Fitting an antibody to ribosomal protein bS20

How can a binder grip a helical surface where positively charged arginines lie among hydrophobic side chains? Covering hydrophobic groups is favorable, but stripping water from a charge is costly. This is the problem posed by small ribosomal subunit protein bS20 from Myxococcia.

Target sequence: MANHKSALKRNRQNIKRREANRVLRSGMRTQLKKAREEIQKGGADWKEGEVKAAVRSLAAMAQKGILKRTTASRRISRLMKAANAS

Starting antibody Fv: VH: QVQLVQSGGEVKKPGASVKVSCKASGYTFDDYAISWVRQAPGQGLEWMGWIDPLFGFTNYEQKFQGRVTMTTDTSTGTAYMELRSLTSDDTAVYYCARPLDDSYYYYAGGGFGVWGQGTTVTVSS VL: DIQLTQSPDSLAVSLGERATINCKSSQSLRRKKRKVDYLAWYQQKPGQPPKLLIYWASARASGVPDRFSGSGSGTDFTLTISSLQAEDVAVYYCQQGYTFPLTFGGGTKVDIK

Computed backbone of the complex, before any changes:
Amino acid sequence: MANHKSALKRNRQNIKRREANRVLRSGMRTQLKKAREEIQKGGADWKEGEVKAAVRSLAAMAQKGILKRTTASRRISRLMKAANAS
Amino acid sequence: QVQLVQSGGEVKKPGASVKVSCKASGYTFDDYAISWVRQAPGQGLEWMGWIDPLFGFTNYEQKFQGRVTMTTDTSTGTAYMELRSLTSDDTAVYYCARPLDDSYYYYAGGGFGVWGQGTTVTVSS
Amino acid sequence: DIQLTQSPDSLAVSLGERATINCKSSQSLRRKKRKVDYLAWYQQKPGQPPKLLIYWASARASGVPDRFSGSGSGTDFTLTISSLQAEDVAVYYCQQGYTFPLTFGGGTKVDIK
Repeated sequence: MANHKSALKRNRQNIKRREANRVLRSGMRTQLKKAREEIQKGGADWKEGEVKAAVRSLAAMAQKGILKRTTASRRISRLMKAANAS
Repeated sequence: QVQLVQSGGEVKKPGASVKVSCKASGYTFDDYAISWVRQAPGQGLEWMGWIDPLFGFTNYEQKFQGRVTMTTDTSTGTAYMELRSLTSDDTAVYYCARPLDDSYYYYAGGGFGVWGQGTTVTVSS
Repeated sequence: DIQLTQSPDSLAVSLGERATINCKSSQSLRRKKRKVDYLAWYQQKPGQPPKLLIYWASARASGVPDRFSGSGSGTDFTLTISSLQAEDVAVYYCQQGYTFPLTFGGGTKVDIK
């Protein structure tokens, strides 16, 4: 009885976590697309606009454990370098 | 060291699909986009699109939009390109390629420093 | 889309002589903030994938002999082989990396004599 209830609870929690992660990943793809478009136009500033929003989103995903911190840091650095080179 | 190794050549009928694989090694797969470039016999090079392995973000050349799907498998470090509704005009060598440096992830950058060996796709008509 | 026009379509050069290949872009390839021209040059031999020679218009890729050099800016670019060797017989392509879609020149075939 207790093992059955624990397994059901664990399964429901896993489903919710996967759904939340899908929403965050989809939002991140949209934000990265907007940031990339801003950079491609030229003159982007990572301290403003869509690039800044993308930097903040990557940092937030790392804080939530959805990305490794080293991955997020590297992606943020690349995003800032790309904006500075635009 | 850094290598891109592609699947073998294929012969297809018009209307079929083809899926080419590109196995990466010698670097962190998630760090670089993979582009696909094709070359018809006796012709120049044509960029088809690219994929971001980490988020699955893609950018397809308009000519292939709707017919091409690029995917990755991060656990094996493999990129895939599927081209549907083949015609004889799709007969070409298909290459996967990786950019020279990682800062080009967010814009079209310099050049492709690493190329796969190519996969010949022949569409018989 | 950015069109790249290479000239000539083919070129025959004696061993040890200079080969010059031109690439003209339909619009500037120079990024404002970095002040770099996003043009690359490739060498392709039969049955092989392209090999990167030059990026950013003038930076030589690792392992590329010094006889290969790139020059130009904005819309007009040149690949120079200062002393043609037998192993340099190939087709050469320019490629812009300024914006998507990425585009290539039509190629220039280089032969001996």

Every structure and outcome here comes from computation, not from laboratory measurement. Binder residues are marked VH or VL, and numbering runs sequentially along each chain. Each mutant is built on the best design so far and judged against it, and only improvements are carried forward.

1. Problem: VH Leu54 in CDR-H2 rests against target Leu67, Thr71 and Arg75. Does Leu54Ala improve predicted binding? Solution: No, it is on a par. Alanine only grazes target Arg75, but VH Phe55 now leans on that arginine, perhaps compensating for the missing bulk.

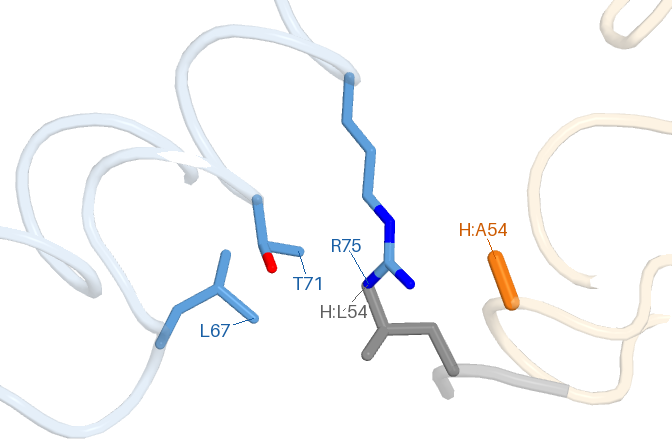
VH Leu54Ala beside target Leu67, Thr71 and Arg75, with the old side chain gray, the new one orange and target residues blue. Here and below, any dashes link polar atoms that lie close in one sampled model; the discussion ignores those that don't recur across predictions.

2. Problem: VH Asp52 in CDR-H2 forms a salt bridge with target Arg75. Would you expect Asp52Tyr to help engagement? Solution: No, it should hinder engagement severely. No reliable pose emerges, but a large neutral ring plausibly fits poorly where a small acid meets an arginine.

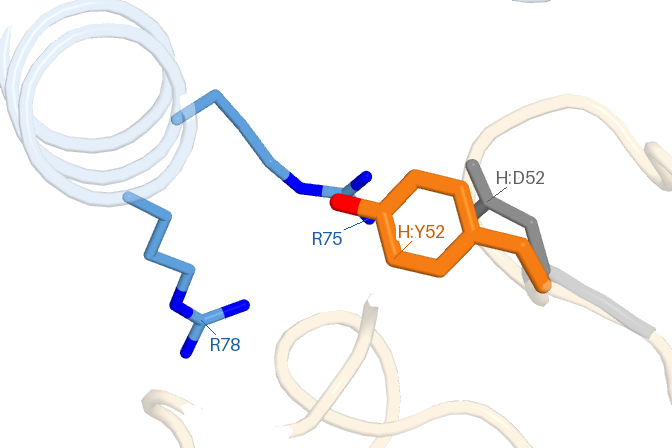
VH Asp52Tyr, overlaid on the earlier pose, with target Arg75 and Arg78.

3. Problem: VH Asp52 pairs with target Arg75, while VH Tyr106 in CDR-H3 lies against target Arg78, Leu79 and Ala82. Does combining Asp52Glu with Tyr106Phe cost affinity? Solution: No, predicted affinity is preserved. Glutamate finds no steady partner, while phenylalanine touches target Ile39, Leu79 and Ala82 and makes a backbone hydrogen bond with Gln40. Either the salt bridge is dispensable or the replacements offset each other.

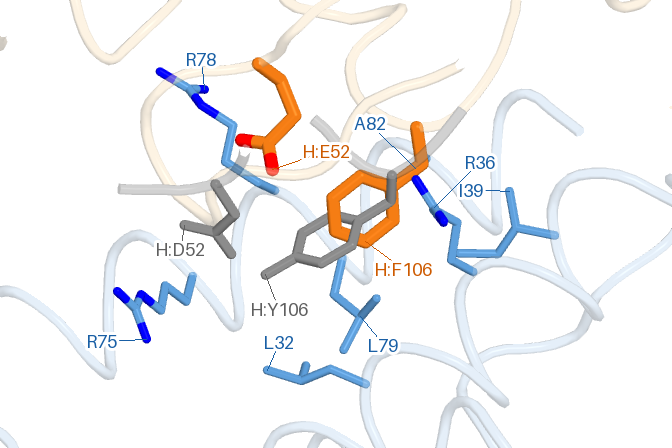
VH Asp52Glu and Tyr106Phe with target Ile39, Arg75, Arg78, Leu79 and Ala82.

4. Problem: VH Leu100 in CDR-H3 has no steady contact with the target. Should we prioritize Leu100Arg? Solution: No, predicted binding falls sharply. The pose is uncertain and contacts do not explain the loss, though the leucine may support the loop's shape.

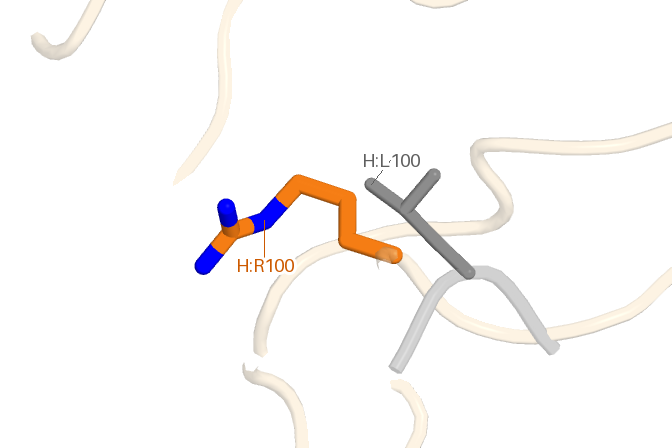
VH Leu100Arg, with no target residue near enough to draw.

5. Problem: VH Phe55 in CDR-H2 nestles among target Met28, Arg29, Leu32, Leu58, Met61 and Leu67, with a backbone hydrogen bond to Arg29. Would Phe55Ile make the binder better? Solution: Probably not; it looks far worse. The mutant cannot be placed with confidence. Isoleucine is hydrophobic too, so this patch seems to need the ring's reach and shape.

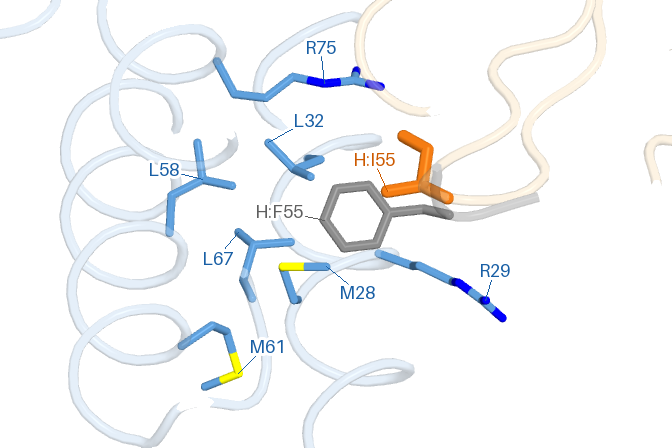
VH Phe55Ile among target Met28, Arg29, Leu32, Leu58, Met61 and Leu67.

6. Problem: VH Asp30 in CDR-H1 makes a backbone hydrogen bond with target Arg75, which VH Tyr105 in CDR-H3 both touches and hydrogen-bonds. Do Asp30Leu and Tyr105Asn together improve binding? Solution: No, predicted binding declines. There is no dependable pose. Disturbing two partners of one arginine may be responsible, but neither replacement can be blamed alone.

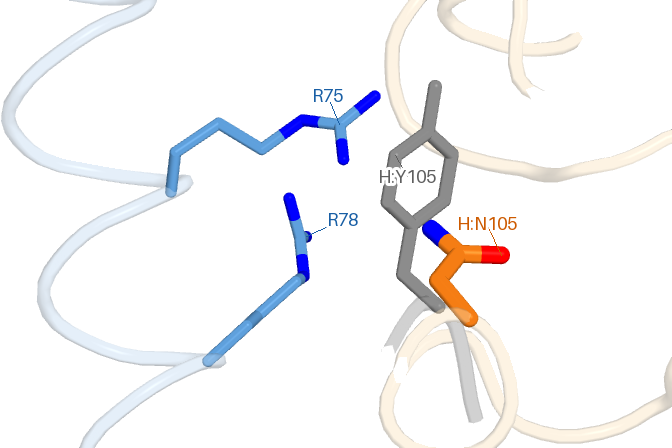
VH Tyr105Asn near target Arg75 and Arg78.

7. Problem: Consider VH Tyr105 alone, with its ring and hydrogen bond at target Arg75. Would you expect Tyr105Lys to help engagement? Solution: No, it should be a major hindrance. The pose is unresolved, but the likely trouble is trading an aromatic ring for a positive charge beside arginines.

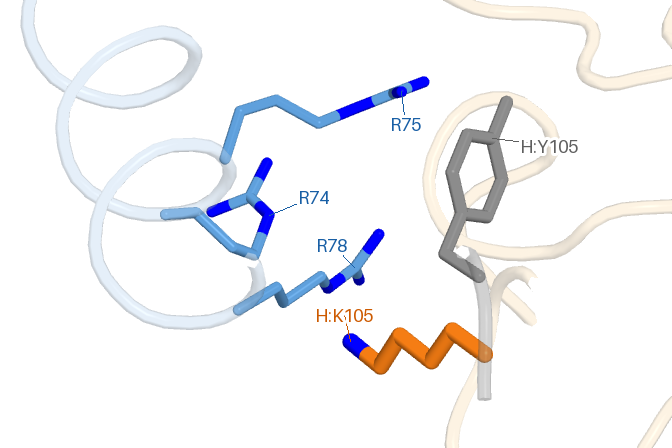
VH Tyr105Lys, overlaid on the earlier pose, with target Arg74, Arg75 and Arg78.

8. Problem: VL Arg31 in CDR-L1 hydrogen-bonds to the backbone of target Gln40 and touches target Ser86. Does Arg31Ser lose affinity? Solution: Yes, much of the predicted affinity is lost. No trustworthy pose remains, and serine is probably too short to reach the same backbone.

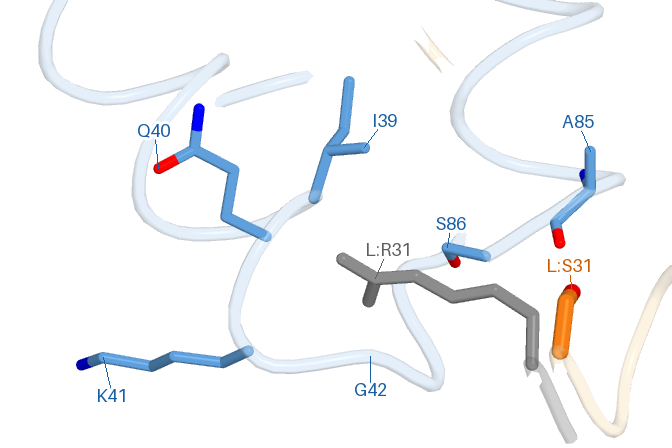
VL Arg31Ser, overlaid on the earlier pose, with target Ile39, Gln40 and Ser86.

9. Problem: VH Tyr105 contacts target Arg75, and VH Tyr106 covers target Arg78, Leu79 and Ala82. Should we prioritize Tyr105Ser with Tyr106Val? Solution: No, computed binding drops steeply. The new contacts are uncertain. Removing both rings probably strips away packing surface, though we cannot apportion the damage.

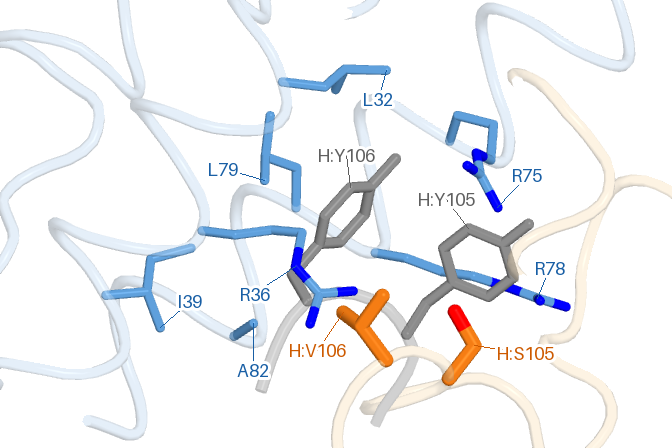
VH Tyr105Ser and Tyr106Val with target Arg75, Arg78, Leu79 and Ala82.

10. Problem: VH Phe57 in CDR-H2 lies against target Lys33 and Arg36, and VH Tyr105 against target Arg75. Would Phe57Asp with Tyr105Phe make the binder better? Solution: Probably, yes; it looks far better and becomes the best design so far. Aspartate touches target Arg29 and forms a salt bridge with Arg36, which the new phenylalanine just brushes. An acid plausibly suits this basic stretch, and the tyrosine hydroxyl seems expendable, but the credit belongs to the pair.

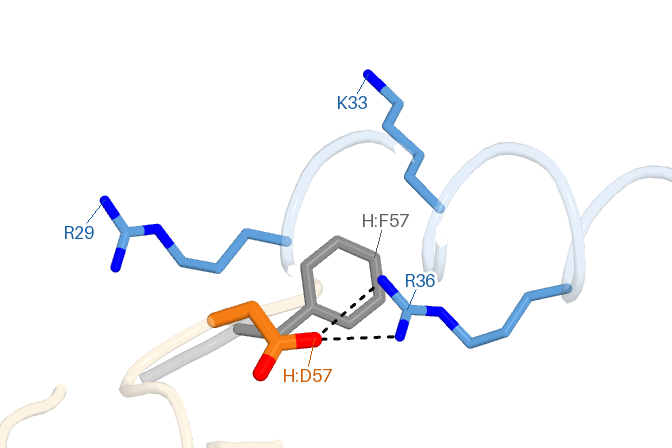
VH Phe57Asp beside target Arg29, Lys33 and Arg36.

11. Problem: VH Asp102 in CDR-H3 meets target Arg78 through packing, a salt bridge and a backbone hydrogen bond. Does Asp102Lys improve binding? Solution: No, modelled binding weakens. Lysine still lies against that arginine, so attraction presumably gives way to repulsion.

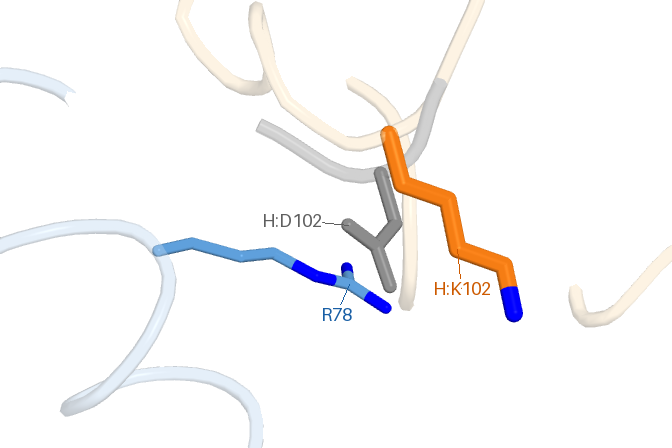
VH Asp102Lys next to target Arg78.

12. Problem: VH Phe55 occupies its hydrophobic patch, while VH Tyr104 in CDR-H3 touches target Arg75, Arg78 and Leu79, hydrogen-bonding to the first. Would you expect Phe55Tyr with Tyr104Gly to help engagement? Solution: No, engagement should suffer greatly. The new tyrosine gains target Arg25 but loses Leu32, Leu58 and Met61, and glycine makes no steady contact. The hydroxyl may resist burial, although losing the CDR-H3 ring could matter as much.

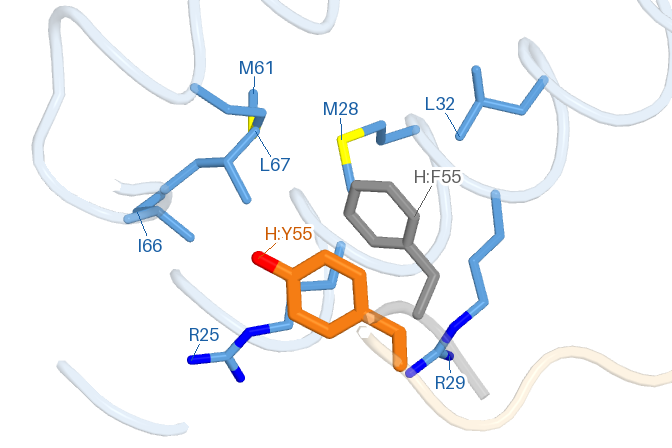
VH Phe55Tyr with target Arg25, Met28, Arg29, Leu32, Met61 and Leu67.

13. Problem: VL Thr99 in CDR-L3 touches and hydrogen-bonds to target Gln40. Does Thr99Ile lose affinity? Solution: No, predicted affinity holds. Isoleucine merely skims the glutamine, and VH Asp102 also loses its salt bridge to target Arg78. Neither bond appears essential, which suggests that repulsion contributes to the cost of VH Asp102Lys.

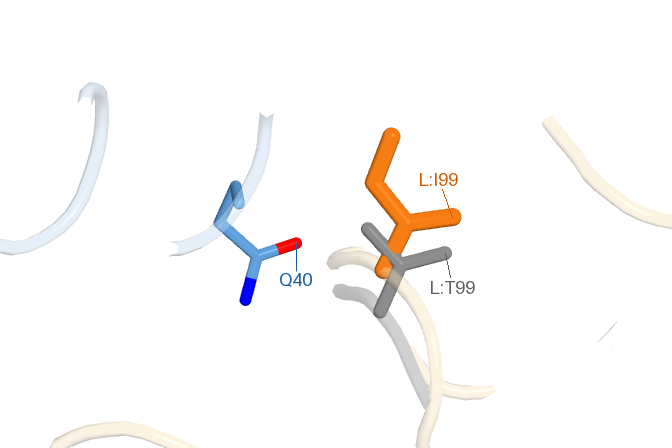
VL Thr99Ile beside target Gln40.

14. Problem: VL Tyr38 in CDR-L1 makes only glancing contact with target Ala85. Should we prioritize Tyr38Glu? Solution: No, expected binding falls. Glutamate has no steady target partner, VL Arg31 loses its hydrogen bond to target Gln40, and VH Tyr104 and Tyr107 lose some packing. The ring may brace neighboring loops.

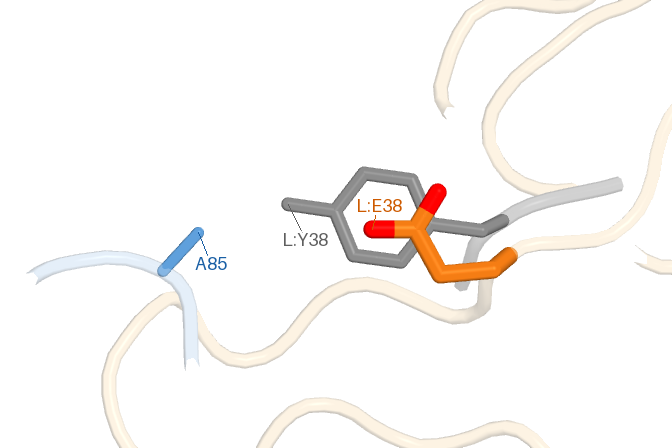
VL Tyr38Glu near target Ala85.

15. Problem: Return to VH Phe55, surrounded by the target's leucines and methionines. Would Phe55Val make the binder better? Solution: Probably not; it looks worse. Valine reaches only target Leu32. As with isoleucine, a smaller branched side chain seems unable to fill the ring's space.

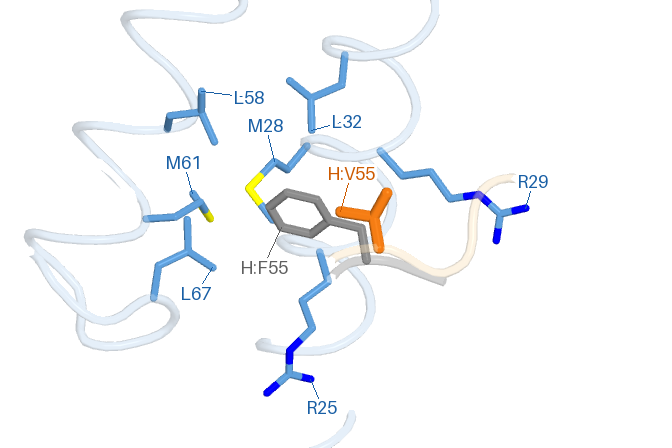
VH Phe55Val among target Met28, Leu32, Leu58, Met61 and Leu67.

16. Problem: VL Arg34 in CDR-L1 rests on target Ala85. Does Arg34Ser improve binding? Solution: Yes, predicted binding improves, and the replacement is kept. Serine retains that contact and hydrogen-bonds to the alanine's backbone through both its hydroxyl and its own backbone. VL Arg31 also gains a hydrogen bond to the backbone of target Ile39. A smaller side chain may let the loop settle closer.

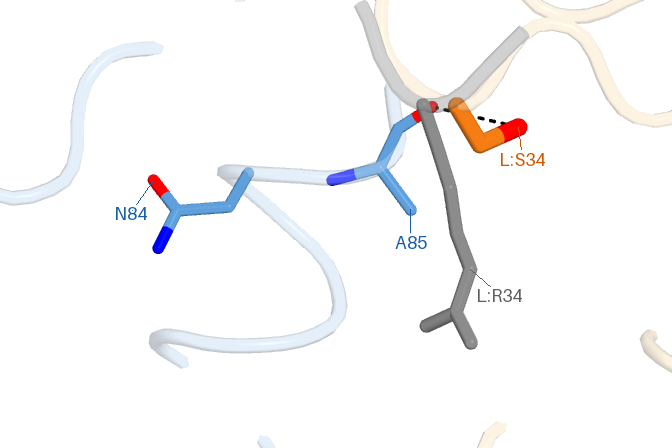
VL Arg34Ser beside target Asn84 and Ala85.

The best design overall carries VH Phe57Asp, VH Tyr105Phe and VL Arg34Ser. It has a confidently modelled interface and is predicted to bind far better than the starting design.

Final sequence: VH: QVQLVQSGGEVKKPGASVKVSCKASGYTFDDYAISWVRQAPGQGLEWMGWIDPLFGDTNYEQKFQGRVTMTTDTSTGTAYMELRSLTSDDTAVYYCARPLDDSYFYYAGGGFGVWGQGTTVTVSS VL: DIQLTQSPDSLAVSLGERATINCKSSQSLRRKKSKVDYLAWYQQKPGQPPKLLIYWASARASGVPDRFSGSGSGTDFTLTISSLQAEDVAVYYCQQGYTFPLTFGGGTKVDIK

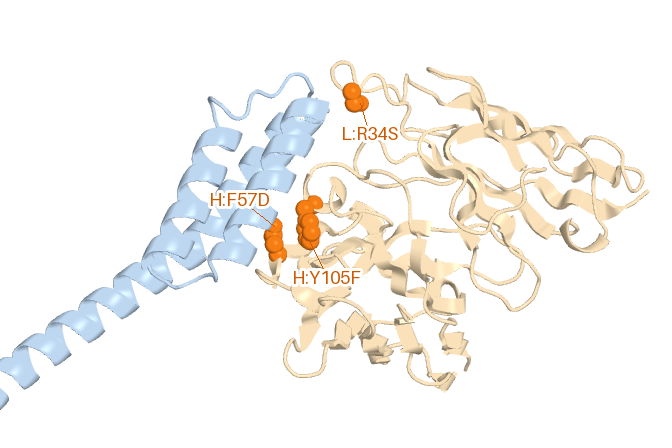
The final complex, with the target pale blue, the binder pale orange and the changed side chains as orange spheres.

What does this target want? The predictions favor phenylalanine at VH 55 for the hydrophobic patch, and aromatic rings at VH 105 and 106 along target Arg75, Arg78 and Leu79. Around these they favor acids facing arginines, with aspartates at VH 31, 52, 57 and 102, although VH 31 is never varied and VH 57 changes only as part of a pair. In the light chain, they favor a long arginine at VL 31 and a small serine at VL 34, both hydrogen-bonding to the target's backbone.

VH 54 tolerates alanine, and VL 99 tolerates isoleucine. The predictions argue against positive charge at VH 100, 102 or 105, tyrosine at VH 52, smaller branched side chains at VH 55, and glutamate at VL 38. A residue that scarcely meets the target is not necessarily free to change.